Q: The target is G5P, a DNA-binding protein from Xanthomonas phage phiLf. Its sequence is: MKVQIMSSAVAVRSFPAREGKPATHFREQTAAVLREGDFPLPFTIGLDEDQPPYGEGFYIIDPKSLQNNKFGGLEFGRRIRLIPDLTAKLQQQPAKVG

The starting binder is an antibody Fv: VH: QVQLQESGPGLVKPSETLSLTCTVSGFSITDYNLHWVRQAPGKGLEWLGVISKNGIPAYNTPFTSRLTISVDTSKNQFSLKLSSVTAADTAVYYCARTDGASLPHWGQGTLVTVSS VL: EIVLTQSPDFQSVTPKEKVTITCRASQSVLDKLHWYQQKPDQSPKLLIKHISTLESGIPSRFSGSGSGTDFTLTINSLEAEDAATYYCQQTHIVRATFGQGTKLEIK

This is the structural model for those sequences.
Amino acid sequence: MKVQIMSSAVAVRSFPAREGKPATHFREQTAAVLREGDFPLPFTIGLDEDQPPYGEGFYIIDPKSLQNNKFGGLEFGRRIRLIPDLTAKLQQQPAKVG
Amino acid sequence: QVQLQESGPGLVKPSETLSLTCTVSGFSITDYNLHWVRQAPGKGLEWLGVISKNGIPAYNTPFTSRLTISVDTSKNQFSLKLSSVTAADTAVYYCARTDGASLPHWGQGTLVTVSS
Amino acid sequence: EIVLTQSPDFQSVTPKEKVTITCRASQSVLDKLHWYQQKPDQSPKLLIKHISTLESGIPSRFSGSGSGTDFTLTINSLEAEDAATYYCQQTHIVRATFGQGTKLEIK
């Protein structure tokens, strides 16, 4: 499943401190799922506190992003993780016959 | 009968915010992705951005700091705000709806002129 | 960014002739290449979706072909009402770029 990151820009959503809890901040980037037959689907991807933002480019969803739900079906876990789409890099750098 | 209609001021002063509304009928905006496209006089079509049926926008790169696309589901409308406009933002503005991966439904367009 | 380059920019044509317009993409757009017609002071009108699928209500004299990066719009027997500007568009990635346009006029 291919994903486009359009910009390395990070949006921060902040929630004030509340009883017994410190202030929290969520770091997010805008992404889109590239789908056959349809226009790409925009979505927000969350970043962990220590995670550097994804650069502009094309990615695939890391299979470790999936987990089972309580009925034995598949669902995404707490974070969707992206890994670079290596096929896109190969297309941009023509191979030399070795 | 799917219909889209742009509305808003035809004249906007430089440095101010351009604000347009698209009113739709024949479908619910919660069921489709919705786009803004513009066309400067004598020029080609320029895609500005999309808002998904779930309210997630994505913008063309040059506009990410100036453009906001939002929805008002109670009025079956979606809107465009473009801040800090210059004469380069003078164009006919279209709203459009997807059907799959293409854009079969367009509004009639509204000319917005940026001038002192 | 995916750049779409159309050719020619302008063509003056005689009715009943066959017309060909090309669109070249800077990288593959798979099957997400679409063609629009725009007459003066009108909104764009979808003609062909996904390279070769005619939109409902479009005359069969319009056809599309191509694959990958090279695409063609063909009008088999031009009619006077076909005088317009034609745009290709890719929707493979979010930044849904259009070609620069090809203007057809009647001689």
């Amino acid at each position: 499943m291919k994903v486009q990151i359009m910009s390395s820009a990070v949006a921060v959503r902040s929630f004030p401190a509340r009883e017994g809890k410190p202030a929290t901040h969520f770091r997010e980037q805008t992404a889109a799922v590239l789908r056959e037959g349809d226009f790409p689907l925009p979505f927000t991807i969350g970043l962990d506190e220590d995670q550097p933002p994804y650069g502009e480019g094309f990615y695939i969803i890391d299979p470790k992003s999936l987990q089972n739900n309580k009925f034995g079906g598949l669902e995404f876990g707490r974070r969707i993780r992206l890994i670079p789409d290596l096929t896109a890099k190969l297309q941009q750098q023509p191979a030399k016959v070795g | 009968q799917v219909q889209l209609q742009e509305s808003g001021p035809g004249l906007v002063k430089p440095s101010e915010t351009l604000s347009l509304t698209c009113t739709v009928s024949g479908f619910s905006i919660t069921d489709y992705n919705l786009h803004w496209v513009r066309q400067a006089p004598g020029k080609g079509l320029e895609w500005l951005g999309v808002i998904s049926k779930n309210g997630i926008p994505a913008y063309n790169t040059p506009f990410t700091s100036r453009l906001t696309i939002s929805v008002d589901t109670s009025k079956n409308q979606f809107s465009l705000k473009l801040s800090s406009v210059t004469a380069a933002d003078t164009a006919v503005y279209y709203c459009a709806r997807t059907d799959g991966a293409s854009l079969p439904h367009w509004g009639q367009g509204t000319l917005v002129t940026v001038s002192s | 960014e995916i750049v779409l380059t159309q050719s020619p920019d302008f063509q003056s044509v005689t009715p009943k002739e066959k017309v060909t317009i090309t669109c070249r993409a800077s990288q593959s757009v798979l099957d997400k290449l679409h063609w629009y017609q725009q007459k003066p002071d009108q909104s764009p009108k979808l003609l062909i979706k996904h390279i070769s699928t005619l939109e409902s209500g479009i005359p069969s004299r319009f056809s599309g072909s191509g694959s990958g990066t090279d695409f063609t719009l063909t009008i088999n027997s031009l009619e006077a009402e076909d005088a317009a500007t034609y745009y290709c568009q890719q929707t493979h990635i979010v930044r849904a770029t259009f070609g620069q346009g090809t203007k057809l006029e009647i001689k």

Where does it sit on the target?

A: On the loop from L34 to P40, the strand after it, and nearby Q4, M6 and F58. Both antibody chains surround target F39. All structures and binding effects here are computed predictions, not measurements. Numbering is sequential along each chain; binder residues are marked heavy or light, and the rest are the target's.

Q: Each step is compared with the baseline, the best design so far. Heavy P57 in CDR-H2 only grazes T30 and P42. Is heavy P57N expected to keep, gain or lose binding?

A: It is likely to keep it, and the baseline stays. Asparagine grazes the same residues, suggesting that neither side chain contributes much.

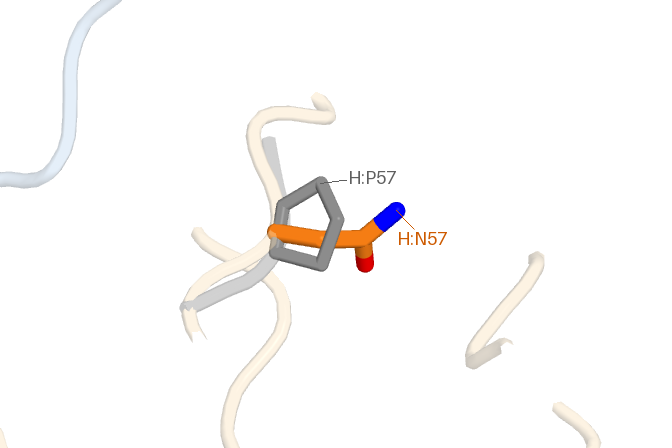
Heavy P57N, with the old side chain gray and the new one orange; target residues, blue in close-ups, are too distant to appear here. The close-ups each come from a single predicted structure, whose polar contacts are dashed; a bond that most other predictions lack is treated as absent in the text.

Q: Light V94 in CDR-L3 lies against Q4, M6 and P40, and its backbone hydrogen-bonds to Q4. What is the consequence of light V94L?

A: Enhanced predicted binding, so the swap joins the baseline. Leucine keeps the hydrogen bond, M6 and P40, and trades packing against Q4 for A32 and F39. Its extra carbon probably fills this hydrophobic patch better.

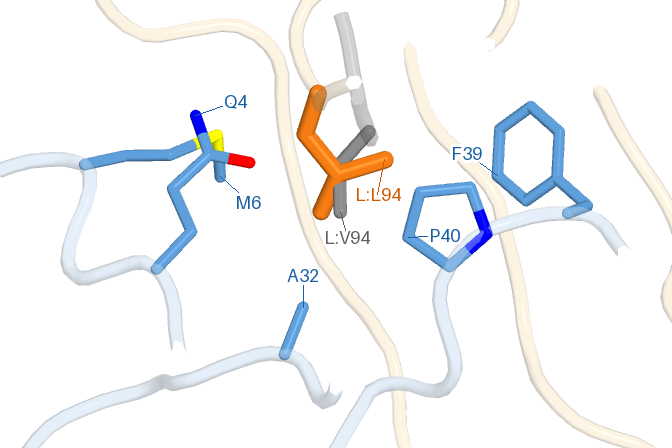
Light V94L with target Q4, M6, A32, F39 and P40.

Q: Heavy H35 rests against F39, heavy T98 brushes it, heavy S52 skims L41 and P42, and light Q27 has no lasting contact. How would heavy H35W/S52D/T98Y with light Q27N change engagement?

A: It greatly weakens predicted engagement, and the swaps are dropped. No reliable placement emerges. Two larger aromatics may crowd out F39, but no swap can be blamed individually.

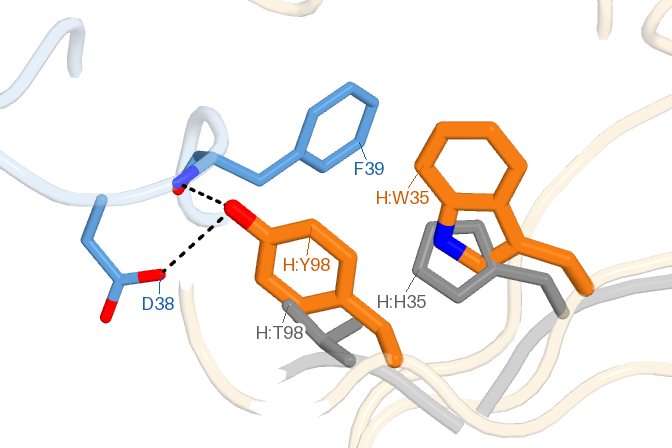
Heavy H35W/T98Y with target D38 and F39.

Q: Light K32 in CDR-L1 hydrogen-bonds to the backbone of R35 and D38 and lies against G37. Should light K32Y keep, gain or lose binding?

A: It is predicted to keep it, so lysine stays. Tyrosine rests on G37 and bonds to its backbone, while heavy T98 gains contact with F39. One hold on the loop's backbone seems to replace another.

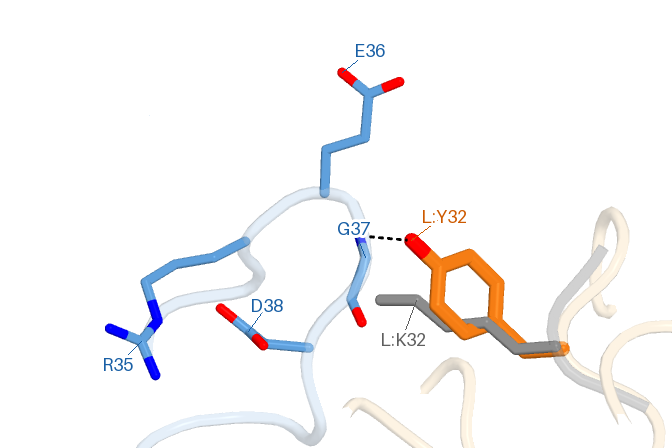
Light K32Y with target R35, E36, G37 and D38.

Q: Light L94 bonds to Q4 and touches M6, A32, F39 and P40. What does light L94N mean for binding?

A: Sharply reduced predicted binding, so leucine stays. The antibody sits differently, with the asparagine against target V97. An amide of similar size is probably too polar for the patch that leucine fills.

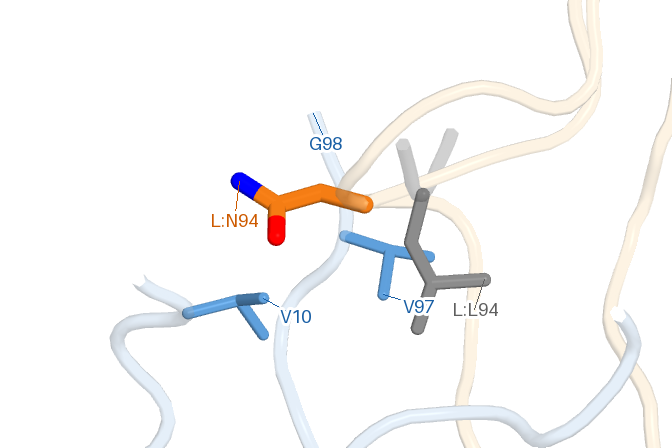
Light L94N with target V10, V97 and G98, the baseline overlaid on the variant's pose.

Q: Heavy S52 skims L41 and P42, light K32 holds the loop's backbone, light L94 fills the M6 patch, and light A96 touches F39. How would heavy S52I with light K32Y/L94M/A96G affect engagement?

A: Modelled engagement is much weaker, and the baseline stands. No dependable pose is available to explain why. Light K32Y is tolerated alone, which points to the other swaps or to the combination.

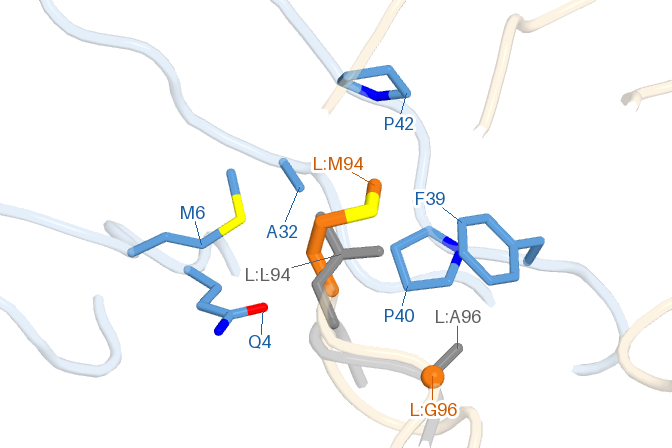
Light L94M/A96G with target Q4, M6, A32, F39, P40 and P42.

Q: Heavy N33 grazes R35, heavy I56 covers P42 and F43, light I93 meets L34 and F58, and light A96 meets F39. Is heavy N33Q/I56M with light I93Q/A96W expected to keep, gain or lose binding?

A: It is expected to lose a great deal, and none of it carries forward. The complex has no trustworthy arrangement. Tryptophan may not fit where alanine borders F39, though that swap is not isolated.

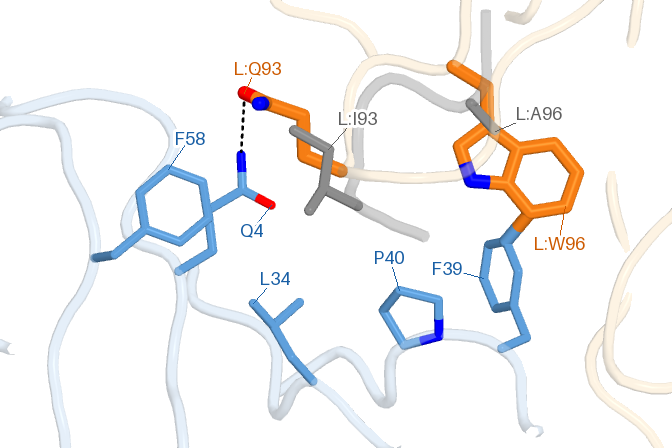
Light I93Q/A96W with target Q4, L34, F39, P40 and F58.

Q: Summarise the effect of light K32R, replacing the lysine that bonds to the backbone of R35 and D38.

A: Reduced predicted binding, so lysine remains. Arginine keeps the R35 bond and touches E36, but the D38 bond disappears, as does a backbone bond between heavy G100 and F39. The charge is unchanged, so the bulkier tip probably fits this loop less well.

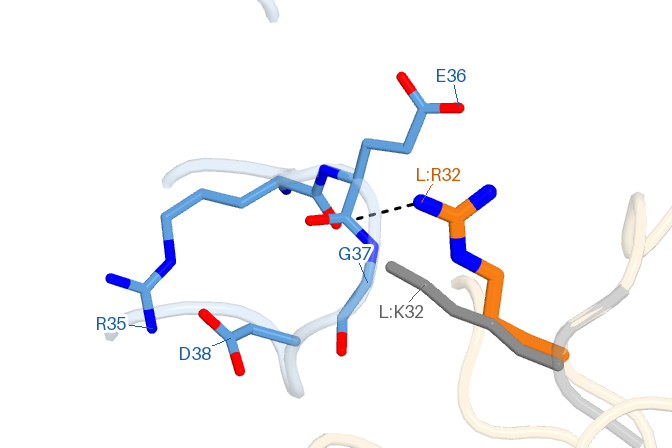
Light K32R with target R35, E36, G37 and D38.

Q: Heavy L103 in CDR-H3 makes no consistent contact. How would heavy L103F change engagement?

A: It slightly strengthens predicted engagement and enters the baseline. The new ring reaches F39, plausibly lining its pocket more fully. Heavy T98 also meets F39, heavy V50 meets P42, and heavy A101 forms a backbone bond with G37.

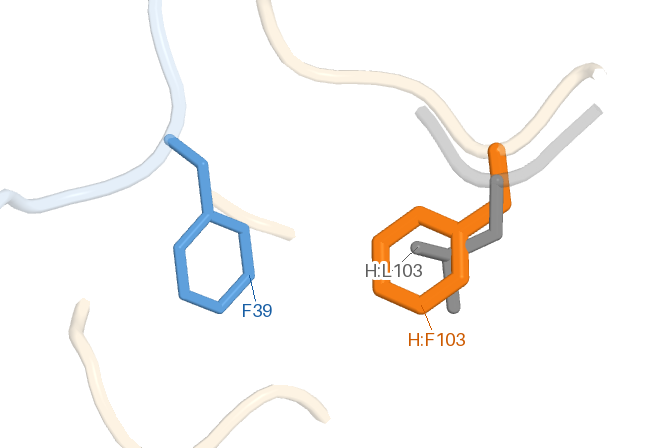
Heavy L103F with target F39.

Q: Heavy N33 in CDR-H1 only brushes R35 and L41. Should heavy N33H keep, gain or lose binding?

A: It is expected to keep it, leaving the baseline as it is. Histidine hydrogen-bonds to R35, while heavy V50 loses P42. The new bond may do little more than replace bonds to water.

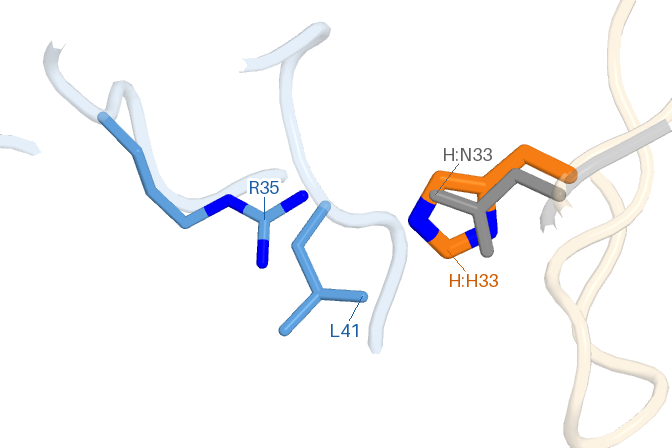
Heavy N33H with target R35 and L41.

Q: Heavy I29 has no stable contact, heavy N33 brushes R35 and L41, heavy I56 covers P42 and F43, and light R95 grazes Q4 and M6. What follows from heavy I29V/N33H/I56V with light R95P?

A: Enhanced predicted binding, and all four swaps join the baseline. Heavy V29 stays off the target, heavy H33 bonds to R35, heavy V56 keeps P42 and F43, and light P95 settles against M6. Proline may stiffen CDR-L3 in a useful shape, but the gain belongs to the set.

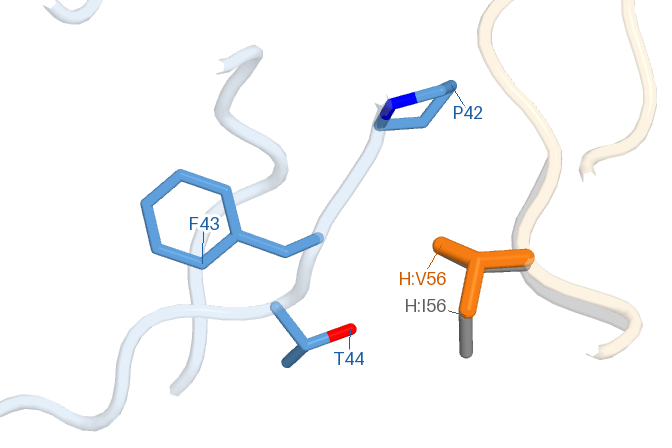
Heavy I56V with target P42, F43 and T44.

Q: Light L94 now touches M6, F39 and P40 and still bonds to Q4. How would light L94K alter engagement?

A: It severely weakens computed engagement and is dropped. The pose changes, leaving lysine loosely near R27, E49, D50, V97 and G98. Burying a charge in the hydrophobic patch is probably too costly.

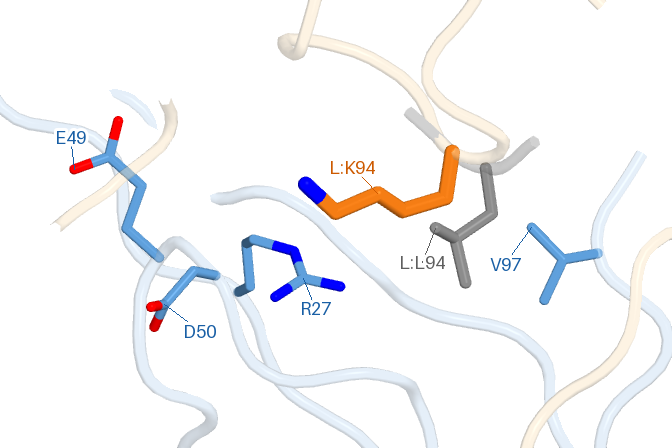
Light L94K with target R27, E49, D50 and V97, the baseline overlaid on the variant's pose.

Q: Heavy F103, light T91 and light L94 all touch F39, and light K32 holds the loop's backbone. Is heavy F103Y with light K32T/T91L/L94M expected to keep, gain or lose binding?

A: A large loss is predicted, so the baseline holds. Heavy Y103 only skims F39, light T32 lacks the lysine's hydrogen bonds, and light A96 loses F39. Light L91 and light M94 preserve their positions' contacts. A looser grip on the loop is a plausible cause, though the swaps cannot be separated.

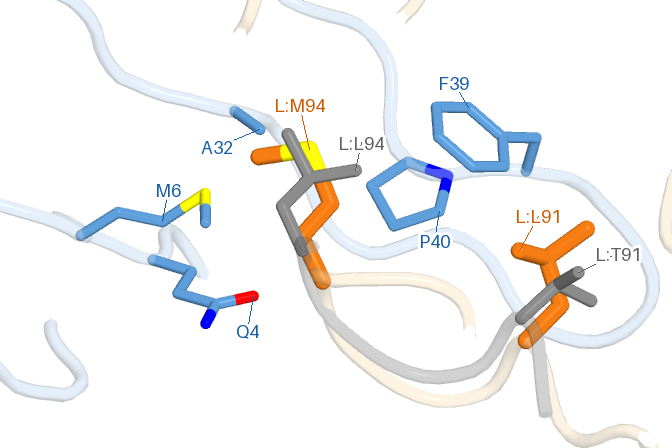
Light T91L/L94M with target Q4, M6, A32, F39 and P40.

Q: Heavy V56 in CDR-H2 lies over P42 and F43. What is the consequence of reverting it with heavy V56I?

A: Essentially unaltered predicted binding, so valine stays. Isoleucine covers the same residues, suggesting that either branched side chain serves and that heavy I56V contributes little to the earlier gain.

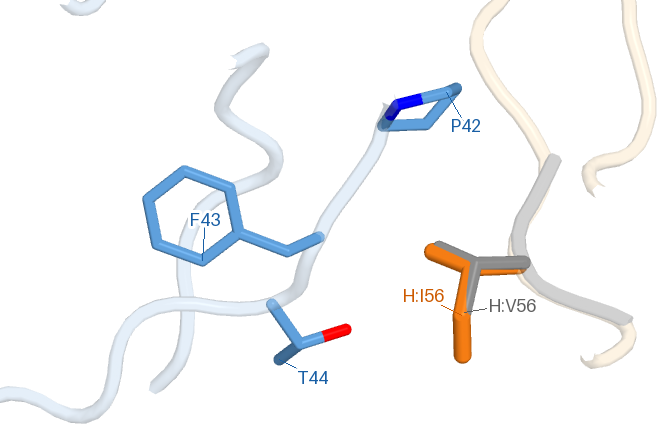
Heavy V56I with target P42, F43 and T44.

Q: How would light L94P change engagement, given leucine's bond to Q4 and its contacts with M6, F39 and P40?

A: It weakens predicted engagement, and leucine stays. Proline retains the Q4 bond, M6 and P40 but misses F39. Like valine, it seems nonpolar enough for the patch but too short to fill it.

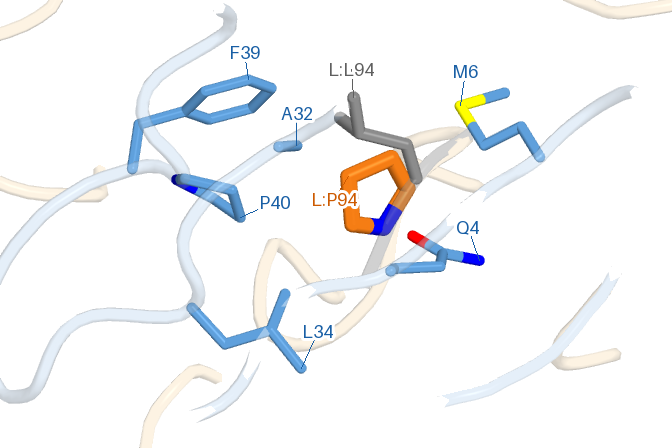
Light L94P with target Q4, M6, A32, L34, F39 and P40.

Q: Which design is best overall?

A: The one carrying heavy I29V/N33H/I56V/L103F and light V94L/R95P. It is predicted to bind far better than the start, with moderate confidence in the modelled interface. Its sequence is: VH: QVQLQESGPGLVKPSETLSLTCTVSGFSVTDYHLHWVRQAPGKGLEWLGVISKNGVPAYNTPFTSRLTISVDTSKNQFSLKLSSVTAADTAVYYCARTDGASFPHWGQGTLVTVSS VL: EIVLTQSPDFQSVTPKEKVTITCRASQSVLDKLHWYQQKPDQSPKLLIKHISTLESGIPSRFSGSGSGTDFTLTINSLEAEDAATYYCQQTHILPATFGQGTKLEIK

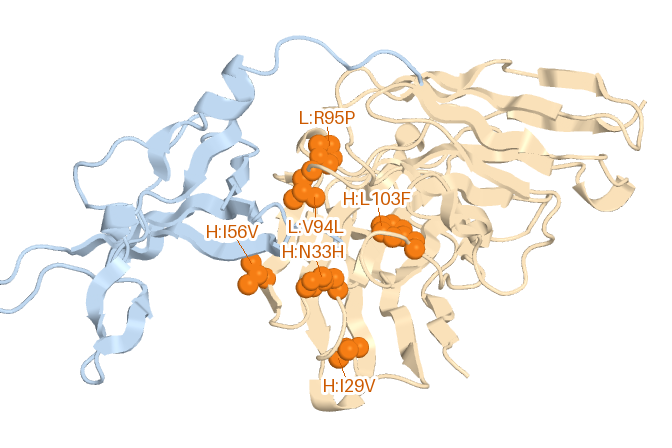
The whole final complex, with the target pale blue, the binder pale orange and side chains that differ from the start as orange spheres.

Q: What does this target want from a binder?

A: The predictions favor a snug pocket for target F39, lined by heavy H35, W47, V50, T98 and F103 and light T91, L94 and A96. Light 94 shows the clearest preference: a nonpolar side chain long enough to span M6, P40 and F39, with leucine the best seen.

They also favor hydrogen bonds to the target loop's backbone, from heavy G100 and from lysine or tyrosine at light 32. Valine or isoleucine at heavy 56 suits P42 and F43, and proline at light 95 is supported only as part of a set. They argue against asparagine, lysine or proline at light 94, arginine at light 32 and, less certainly, bulky replacements for residues already close around F39.